# Substitutions in a nanobody against an Acidobacteriota nucleotidyltransferase domain

The target, a nucleotidyltransferase domain-containing protein from Acidobacteriota (possibly one domain of it): MPAETYEKIVALCRKYRIRELSLFGSRVRGDFNDASDYDFLVDFFPDARIGLFEFSGIQIELQDMLGHRVDLVPKIGLKPIIKNRVLSEAKIIYEG

The starting binder, a VHH nanobody: QVQLQESGGGLVQAGGSLRLSCAAAGRTFSITAMGWFRQAPGKEREFVGTMSRDGSFTYYADSVKGRFIISRDNAKNTVYLQMNSLKPEDTAVYYCAAEVLNPRTGDYYIYWGQGTQVTVSS

Predicted starting complex, target first:
């Protein structure tokens, strides 16, 4: 990930009161191609109060920064069947 | 608790323009954002764009950026979708949606309008 893009992601995390942002999926495992999505796991500070439409907007901002489709997954919404796998491979890229 | 009524749909030629309106009634003070979605025949409903009540954010889907503009009239509790440079692939039923925050629970809910048909002929 280019340093300029990472700096934009850090600014976004501060803006939206993100406590933790992690990358997972193919981009972490190394089995991605140029068309592969970015999968992010996100955890917000409790006072952020991010609504459903604003959450979708954050996903759009990340897509604009990265030039690829982004799946933004709230940590609290991680389904139990995949939770252990996702958490075990996830790489923290920002902690607030 | 919130009722949404879309209007302004119809038939338009490719390259043309159309303006949709969505009037909100009921407990409108609870609305935190409004947006537009669309559903073409045989496809899933897709996001078009959204605008917060307080102006803190506006977002558009990539497929409509630069062509569609969301605006609002706070006095009328109405949101608009100005659709320019229309293409046949914009043909769909367009739905207004309102996001409402329940302050007691902190839960967000979405209320949907009944939809208005937009048909873009080539």
């Amino acid at each position: 990930m280019p340093a300029e893009t990472y700096e934009k992601i850090v600014a976004l995390c501060r803006k939206y009161r993100i406590r933790e942002l992690s990358l997972f999926g193919s981009r972490v495992r190394g089995d991605f191609n140029d068309a592969s999505d970015y999968d992010f796991l996100v955890d917000f500070f409790p006072d952020a109060r991010i609504g459903l439409f604003e959450f979708s907007g954050i996903q759009i901002e990340l897509q604009d920064m990265l030039g690829h489709r982004v799946d933004l997954v709230p940590k609290i919404g991680l389904k139990p069947i995949i939770k252990n796998r996702v958490l075990s491979e996830a790489k923290i890229i920002y902690e607030g | 608790q919130v009722q949404l009524q879309e209007s302004g749909g119809g038939l338009v030629q490719a390259g043309g323009s159309l303006r949709l309106s969505c009037a909100a009634a009921g407990r409108t003070f609870s609305i935190t954002a409004m947006g537009w979605f669309r559903q073409a025949p045989g496809k899933e409903r897709e996001f078009v764009g959204t605008m917060s009540r307080d102006g803190s954010f506006t977002y558009y889907a990539d497929s409509v950026k630069g062509r569609f503009i969301i605006s609002r009239d706070n006095a009328k509790n109405t949101v608009y979708l100005q659709m320019n440079s229309l293409k046949p692939e914009d043909t769909a039923v367009y739905y207004c949606a309102a996001e409402v925050l329940n302050p007691r629970t902190g839960d967000y809910y979405i209320y949907w309008g009944q939809g208005t048909q937009v048909t873009v002929s080539s």

The site centres on a target helix running from Leu52 to Asp64 and the loop just before it. In the starting design, the nanobody's Ala33, Phe37, Thr50, Phe57, Glu99 and Ile110 gather around target Phe53. CDR3 reaches the loop at target Arg49 to Gly51, while CDR2 and the framework lie farther along the helix. Numbering is sequential along each chain and follows no antibody scheme.

Every structure and every verdict on binding here is computed, with no experimental measurement behind it. Each round is compared with the working design, the best one up to that point.

## Round 1: Gly106→Trp/Tyr108→Phe

With Gly106→Trp/Tyr108→Phe in CDR3, predicted affinity decreases. The binder's Gly106 has no steady contact, but its Tyr108 hydrogen-bonds to the backbone of target Arg49 and rests against Ile50, Gly51 and Leu52. Phenylalanine lacks the hydroxyl, which may matter. However, the model cannot place the variant with confidence, so its contacts are unknown. Both substitutions are dropped.

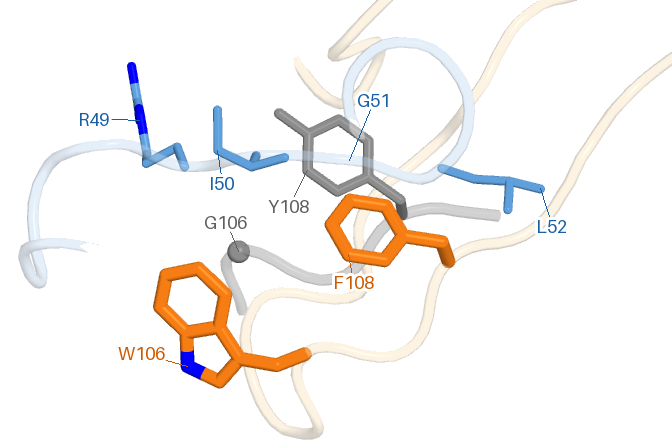
Gly106→Trp/Tyr108→Phe near target Arg49 to Leu52, with old side chains in gray, new ones in orange and target residues in blue. In every panel, a dashed line is a polar contact in that particular model; the text counts only contacts that most of the models share.

## Round 2: Phe57→Leu/Tyr59→Leu/Ala97→Lys

Phe57→Leu/Tyr59→Leu/Ala97→Lys is expected to make a weaker binder and is set aside. In CDR2, Phe57 lies against target Phe53 and Glu54, while Tyr59 covers target Gly57 and Glu61 and hydrogen-bonds to Tyr16 and Glu61. Leucine offers neither a ring nor a polar tip. Lysine at CDR3 position 97 could also bring charge near target Phe53, which the alanine only grazes. No reliable pose emerges to separate these possibilities.

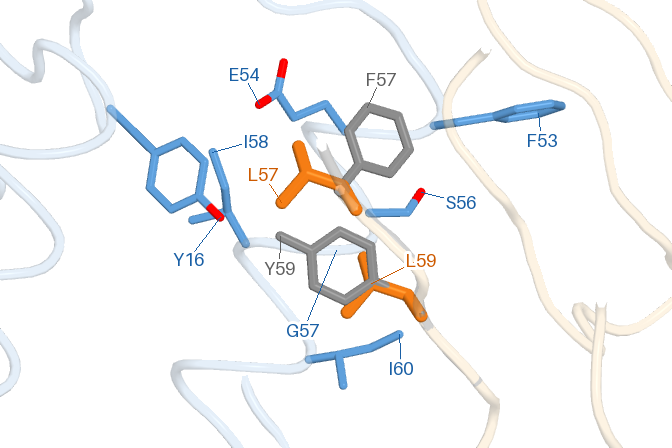
Phe57→Leu/Tyr59→Leu, laid onto the earlier pose, near target Tyr16, Phe53, Glu54 and Gly57.

## Round 3: Tyr59→Arg/Glu99→Gln/Leu101→Tyr

The Tyr59→Arg/Glu99→Gln/Leu101→Tyr variant is less likely to bind, by the model. The binder's Glu99 sits against target Gly51 and Phe53 and hydrogen-bonds to the backbone of Leu52 and Phe53, while binder Leu101 only brushes target Arg49. Arginine at 59 could in principle pair with target Glu61, but the variant has no dependable placement, and none of the three is kept.

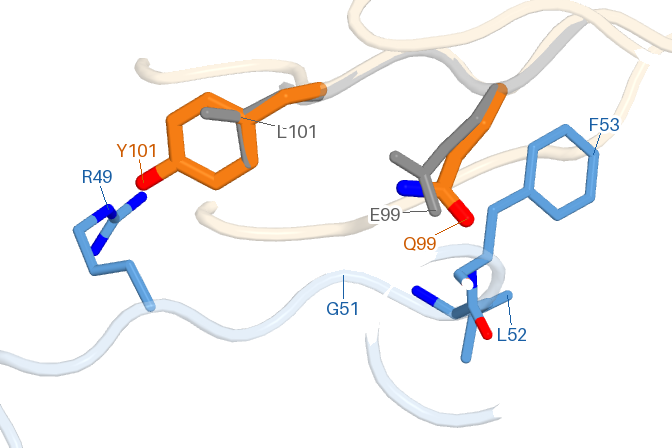
Glu99→Gln/Leu101→Tyr, laid onto the earlier pose, beside target Arg49, Gly51, Leu52 and Phe53.

## Round 4: Glu99→Gln/Leu101→Phe

Glu99→Gln/Leu101→Phe leaves predicted affinity about the same. The binder's Gln99 preserves glutamate's contacts and adds a hydrogen bond to target Glu54, and its Phe101 settles against target Arg49. Framework residues Phe37 and Phe47 gain packing, but binder Tyr108 loses target Leu52 and binder Ile110 loses target Phe53.

The gains and losses may cancel. Position 99 apparently can do without its charge here, which points toward the other two substitutions in round 3. The working design is unchanged.

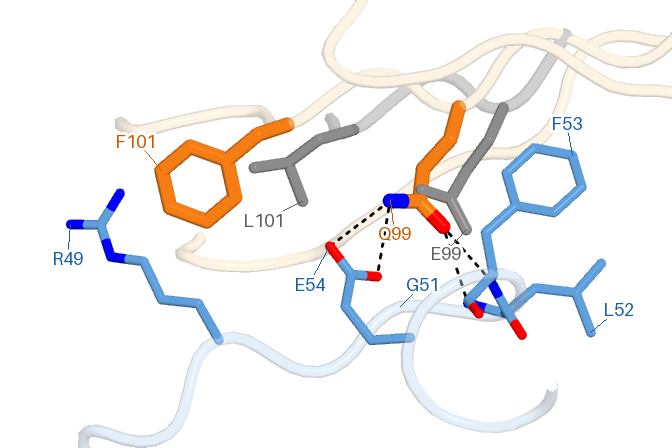
Glu99→Gln/Leu101→Phe with target Arg49 and Gly51 to Glu54.

## Round 5: Tyr59→Trp/Tyr108→Glu/Ile110→Lys

Tyr59→Trp/Tyr108→Glu/Ile110→Lys is inferior by the score and is discarded. The binder's Tyr108 and Ile110 both touch target Leu52, and Ile110 also meets Phe53. Charged groups are costly to bury against such oily side chains, and tryptophan at 59 is bulkier than the tyrosine it replaces. Either could contribute, though the pose is too uncertain to tell.

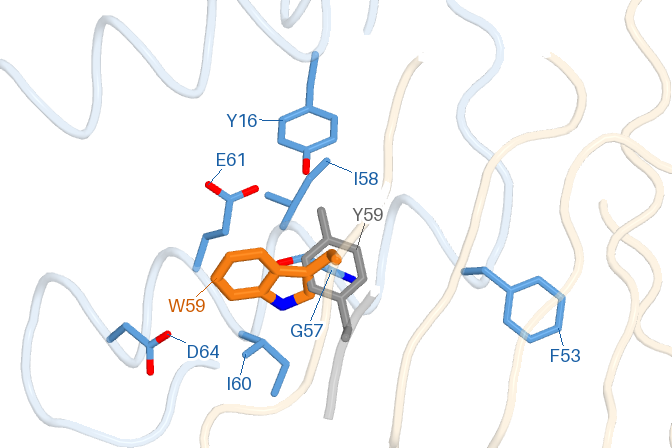
Tyr59→Trp near target Tyr16, Gly57, Ile60 and Glu61.

## Round 6: Thr50→Arg/Phe57→Tyr

The CDR2 pair Thr50→Arg/Phe57→Tyr is expected to reduce affinity. Both original residues touch target Phe53. Tyrosine adds only a hydroxyl, whereas arginine puts a long, charged chain in place of a compact one, so crowding at binder position 50 is a plausible cause. The model finds no convincing arrangement, and the pair is left behind.

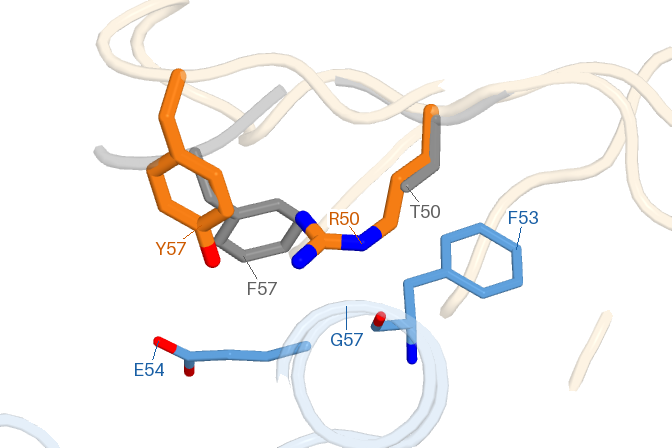
Thr50→Arg/Phe57→Tyr, laid onto the earlier pose, near target Phe53, Glu54 and Gly57.

## Round 7: Glu99→Val/Tyr108→Trp

Predicted affinity falls with Glu99→Val/Tyr108→Trp, so neither is retained. Both original binder residues hydrogen-bond to the target backbone where the loop enters the helix. Valine's side chain cannot make such bonds, and tryptophan holds its donor in a different place from tyrosine. Losing those bonds is a reasonable guess, with no trustworthy pose to confirm it.

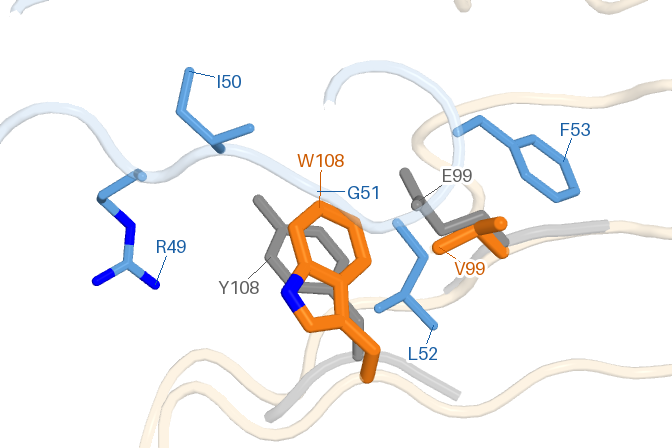
Glu99→Val/Tyr108→Trp, laid onto the earlier pose, against target Arg49 to Phe53.

## Round 8: Gly106→Leu/Ile110→Ala

Gly106→Leu/Ile110→Ala is level with the working design by the score. The binder's Leu106 just reaches target Arg49. Its Ala110 gives up isoleucine's packing on target Leu52 and Phe53, keeping only a glancing touch on Leu52, while binder Ala97 now meets target Phe53. Position 110 thus seems to tolerate a smaller nonpolar residue, at least in this pairing. Neither substitution is adopted.

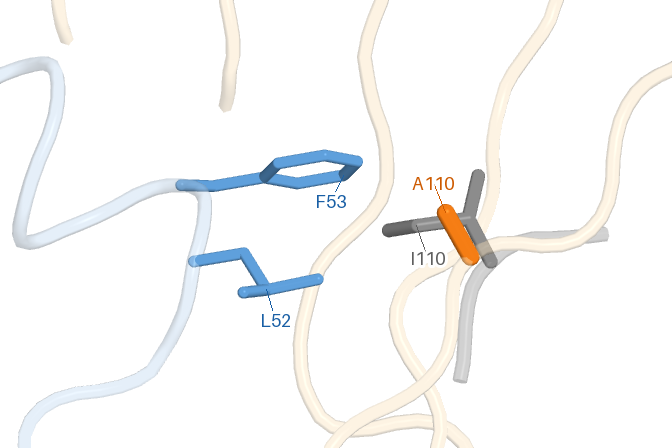
Ile110→Ala beside target Leu52 and Phe53.

## Round 9: Phe57→Arg/Glu99→Tyr

By the model, Phe57→Arg/Glu99→Tyr makes binding less likely. Arginine might complement target Glu54, but it removes a binder ring that lies on target Phe53. Tyrosine at 99 is much larger than glutamate and may not fit against the start of the target helix. The placement is unresolved, and the working design stands.

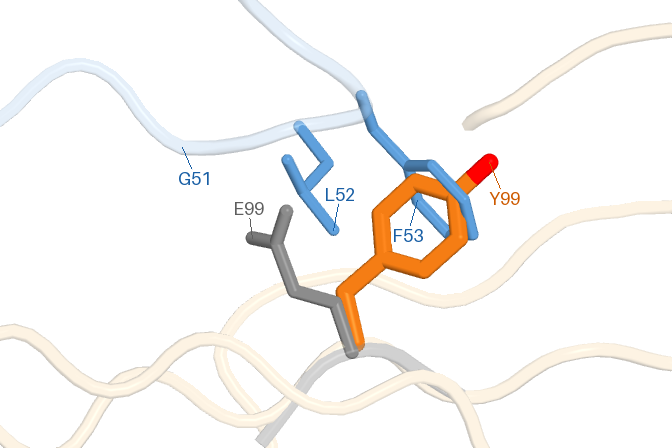
Glu99→Tyr, laid onto the earlier pose, near target Gly51, Leu52 and Phe53.

## Round 10: Ala33→Met/Tyr59→Gln/Leu101→Gln

An expected weaker binder results from Ala33→Met/Tyr59→Gln/Leu101→Gln. Ala33 in CDR1 already touches target Phe53, so methionine may lack room. Glutamine at binder position 59 can hydrogen-bond but has no flat ring to lay over target Gly57. With the complex poorly defined, these remain inferences, and all three substitutions are dropped.

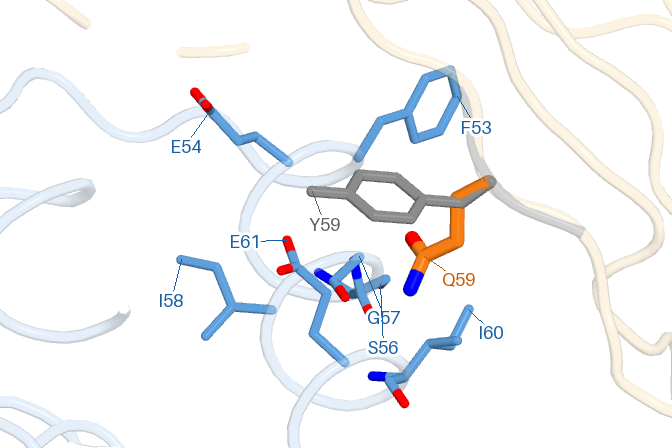
Tyr59→Gln, laid onto the earlier pose, near target Gly57, Ile60 and Glu61.

## Round 11: Glu99→Thr/Gly106→His

Glu99→Thr/Gly106→His lowers predicted affinity and is not kept. Threonine is polar but shorter than glutamate or glutamine, so it may fall short of the backbone at target Leu52 and Phe53. The binder's Gly106 has no steady contact to lose, and without a settled pose the histidine's part is unknown.

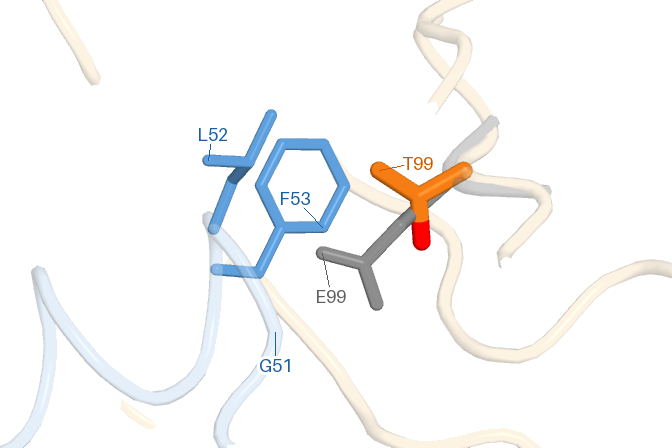
Glu99→Thr, laid onto the earlier pose, beside target Gly51, Leu52 and Phe53.

## Round 12: Met34→Val/Glu99→Tyr/Leu101→Trp

By the score, Met34→Val/Glu99→Tyr/Leu101→Trp is inferior, and the working design stays. The binder's Met34 and Leu101 have only marginal contact with target Phe53 and Arg49, respectively. Again no firm pose appears. Suspicion falls on binder Tyr99, shared with round 9, although it is never tested alone.

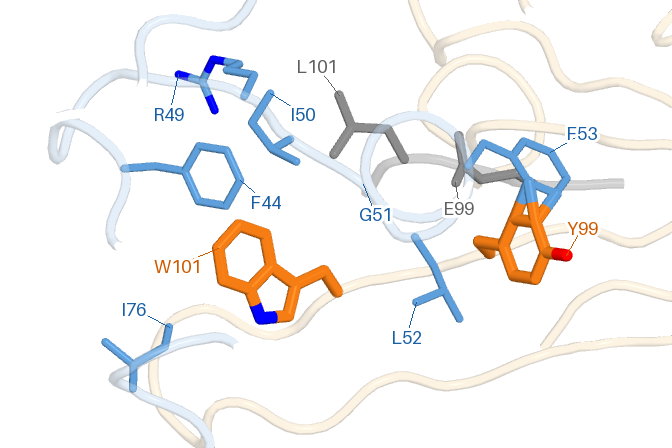
Glu99→Tyr/Leu101→Trp near target Phe44, Arg49 to Phe53, and Ile76.

## Round 13: Tyr59→Met/Gly106→Ser

Tyr59→Met/Gly106→Ser is expected to reduce affinity. Methionine at binder position 59 cannot readily replace tyrosine's hydrogen bonds to target Tyr16 and Glu61, and serine at 106 restricts the CDR3 backbone more than glycine does. The model gives no clear placement to distinguish the two effects. Neither substitution goes forward.

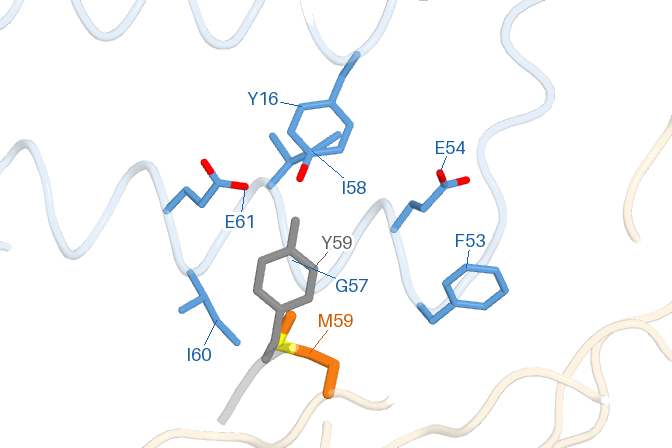
Tyr59→Met near target Tyr16, Gly57 and Glu61.

## Round 14: Tyr59→His/Asn102→Gly/Gly106→Trp

With Tyr59→His/Asn102→Gly/Gly106→Trp, predicted affinity increases greatly. The binder's His59 keeps a ring against target Gly57 and Glu61 and a hydrogen bond to Glu61, though the bond to Tyr16 goes.

The larger change is in CDR3, where positions 102 and 106 had no steady contacts. Binder Trp106 now nestles among target Phe44, Ile50, Phe55, Pro74 and Ile76, a hydrophobic patch well suited to its broad ring, and forms a backbone-to-backbone hydrogen bond with Ile50. The backbones of binder Gly102 and Leu101 both bond to target Arg49. Binder Leu101 also packs against that arginine, and binder Ala97 against target Phe53. Binder Tyr108 gives up its contacts with target Arg49 and Ile50.

Trp106 was also present in round 1, where predicted affinity fell, so its setting matters. Perhaps Gly102 lets the loop bend to seat the tryptophan, or perhaps Phe108 hindered it earlier. No substitution can take sole credit, and all three enter the working design.

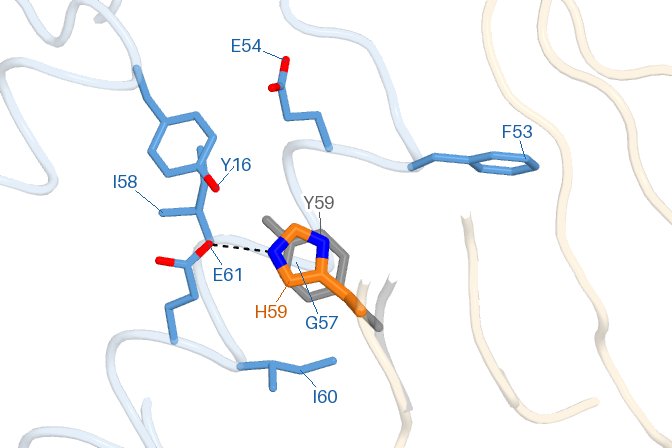
Tyr59→His near target Tyr16, Gly57, Ile60 and Glu61.

## Round 15: Ser56→Tyr/Gly102→Asp

Ser56→Tyr/Gly102→Asp is expected to be a far weaker binder than the new working design. The binder's Ser56 only skims target Lys15 and Glu54, while its Gly102 bonds through the backbone to target Arg49. Aspartate might seem a natural partner for arginine, but it could disfavor a loop shape that glycine allows. Tyrosine's bulk may also interfere. The variant has no reliable pose and is discarded.

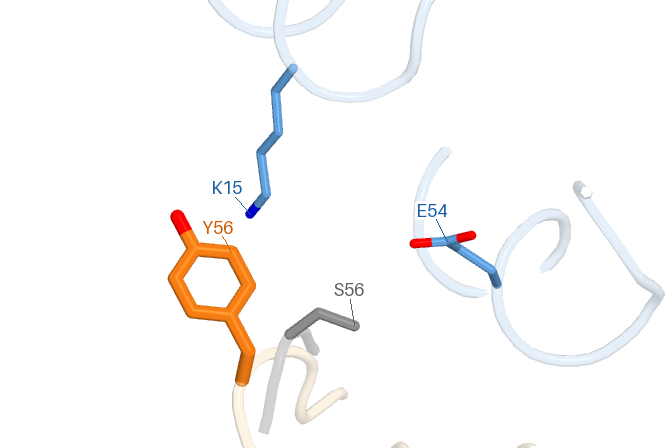
Ser56→Tyr, laid onto the earlier pose, near target Lys15 and Glu54.

## Round 16: Ser56→Glu/Thr105→Val

Ser56→Glu/Thr105→Val is expected to enhance affinity, and both are carried forward. In the working design, binder Thr105 lies against target Phe44, Pro46 and Ile50. Valine has nearly the same shape, keeps that packing and adds target Ala48. The hydroxyl's bonds to the target loop disappear, but the backbone bond to target Pro46 persists and another forms with Ala48. A nonpolar side chain plausibly suits these neighbors better.

Binder Glu56 barely reaches target Lys15, so its contacts explain little. Elsewhere, binder Leu101 gains packing on target Glu54, binder Phe57 loses target Phe53, and binder Glu99 comes close to the like-charged target Glu54. The improvement belongs to the pair.

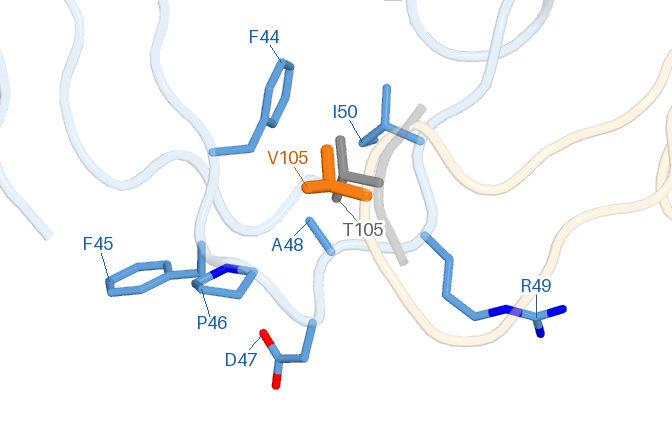
Thr105→Val against target Phe44 to Ile50.

## The final design

The best design overall carries Ser56→Glu/Tyr59→His/Asn102→Gly/Thr105→Val/Gly106→Trp. It is predicted to be a far stronger binder than the start, although the modelled interface is only moderately confident.

Its sequence: QVQLQESGGGLVQAGGSLRLSCAAAGRTFSITAMGWFRQAPGKEREFVGTMSRDGEFTHYADSVKGRFIISRDNAKNTVYLQMNSLKPEDTAVYYCAAEVLGPRVWDYYIYWGQGTQVTVSS

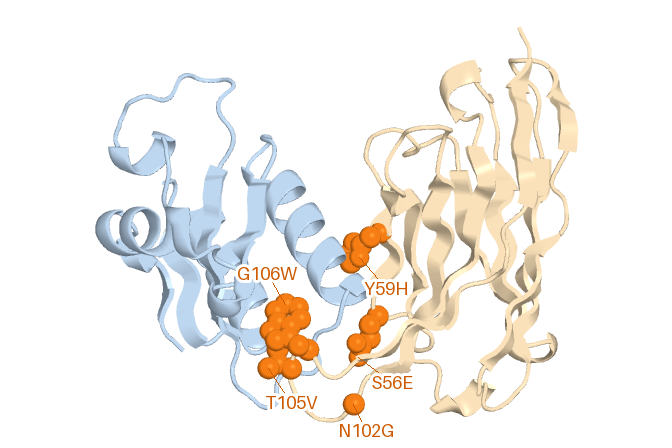
The whole final complex, with the target in pale blue, the binder in pale orange and side chains that differ from the start as orange spheres.

## What this target wants from a binder

The predictions favor a CDR3 that covers the hydrophobic patch around target Phe44, Ile50, Phe55 and Pro74. The favored combination is tryptophan at binder position 106, compact nonpolar valine at 105 and flexible glycine at 102, with backbone hydrogen bonds securing CDR3 to the target loop.

Target Leu52 and Phe53 form a second anchor, met by binder Phe37, Thr50, Tyr108 and Ile110. At binder position 99, the model favors glutamate or glutamine, both of which reach the backbone at the start of the helix. At 59 it favors a ring that can hydrogen-bond to target Glu61, as histidine and tyrosine do. Framework Phe47 on target Ile60 and a salt bridge from binder Lys65 to target Asp64 complete the interface.

The predictions argue against bulky or charged replacements around target Leu52 and Phe53, short or aromatic residues at binder position 99, ringless or oversized residues at 59, and aspartate at 102. Each warning comes from substitutions made together, so treat it as a lead to test singly.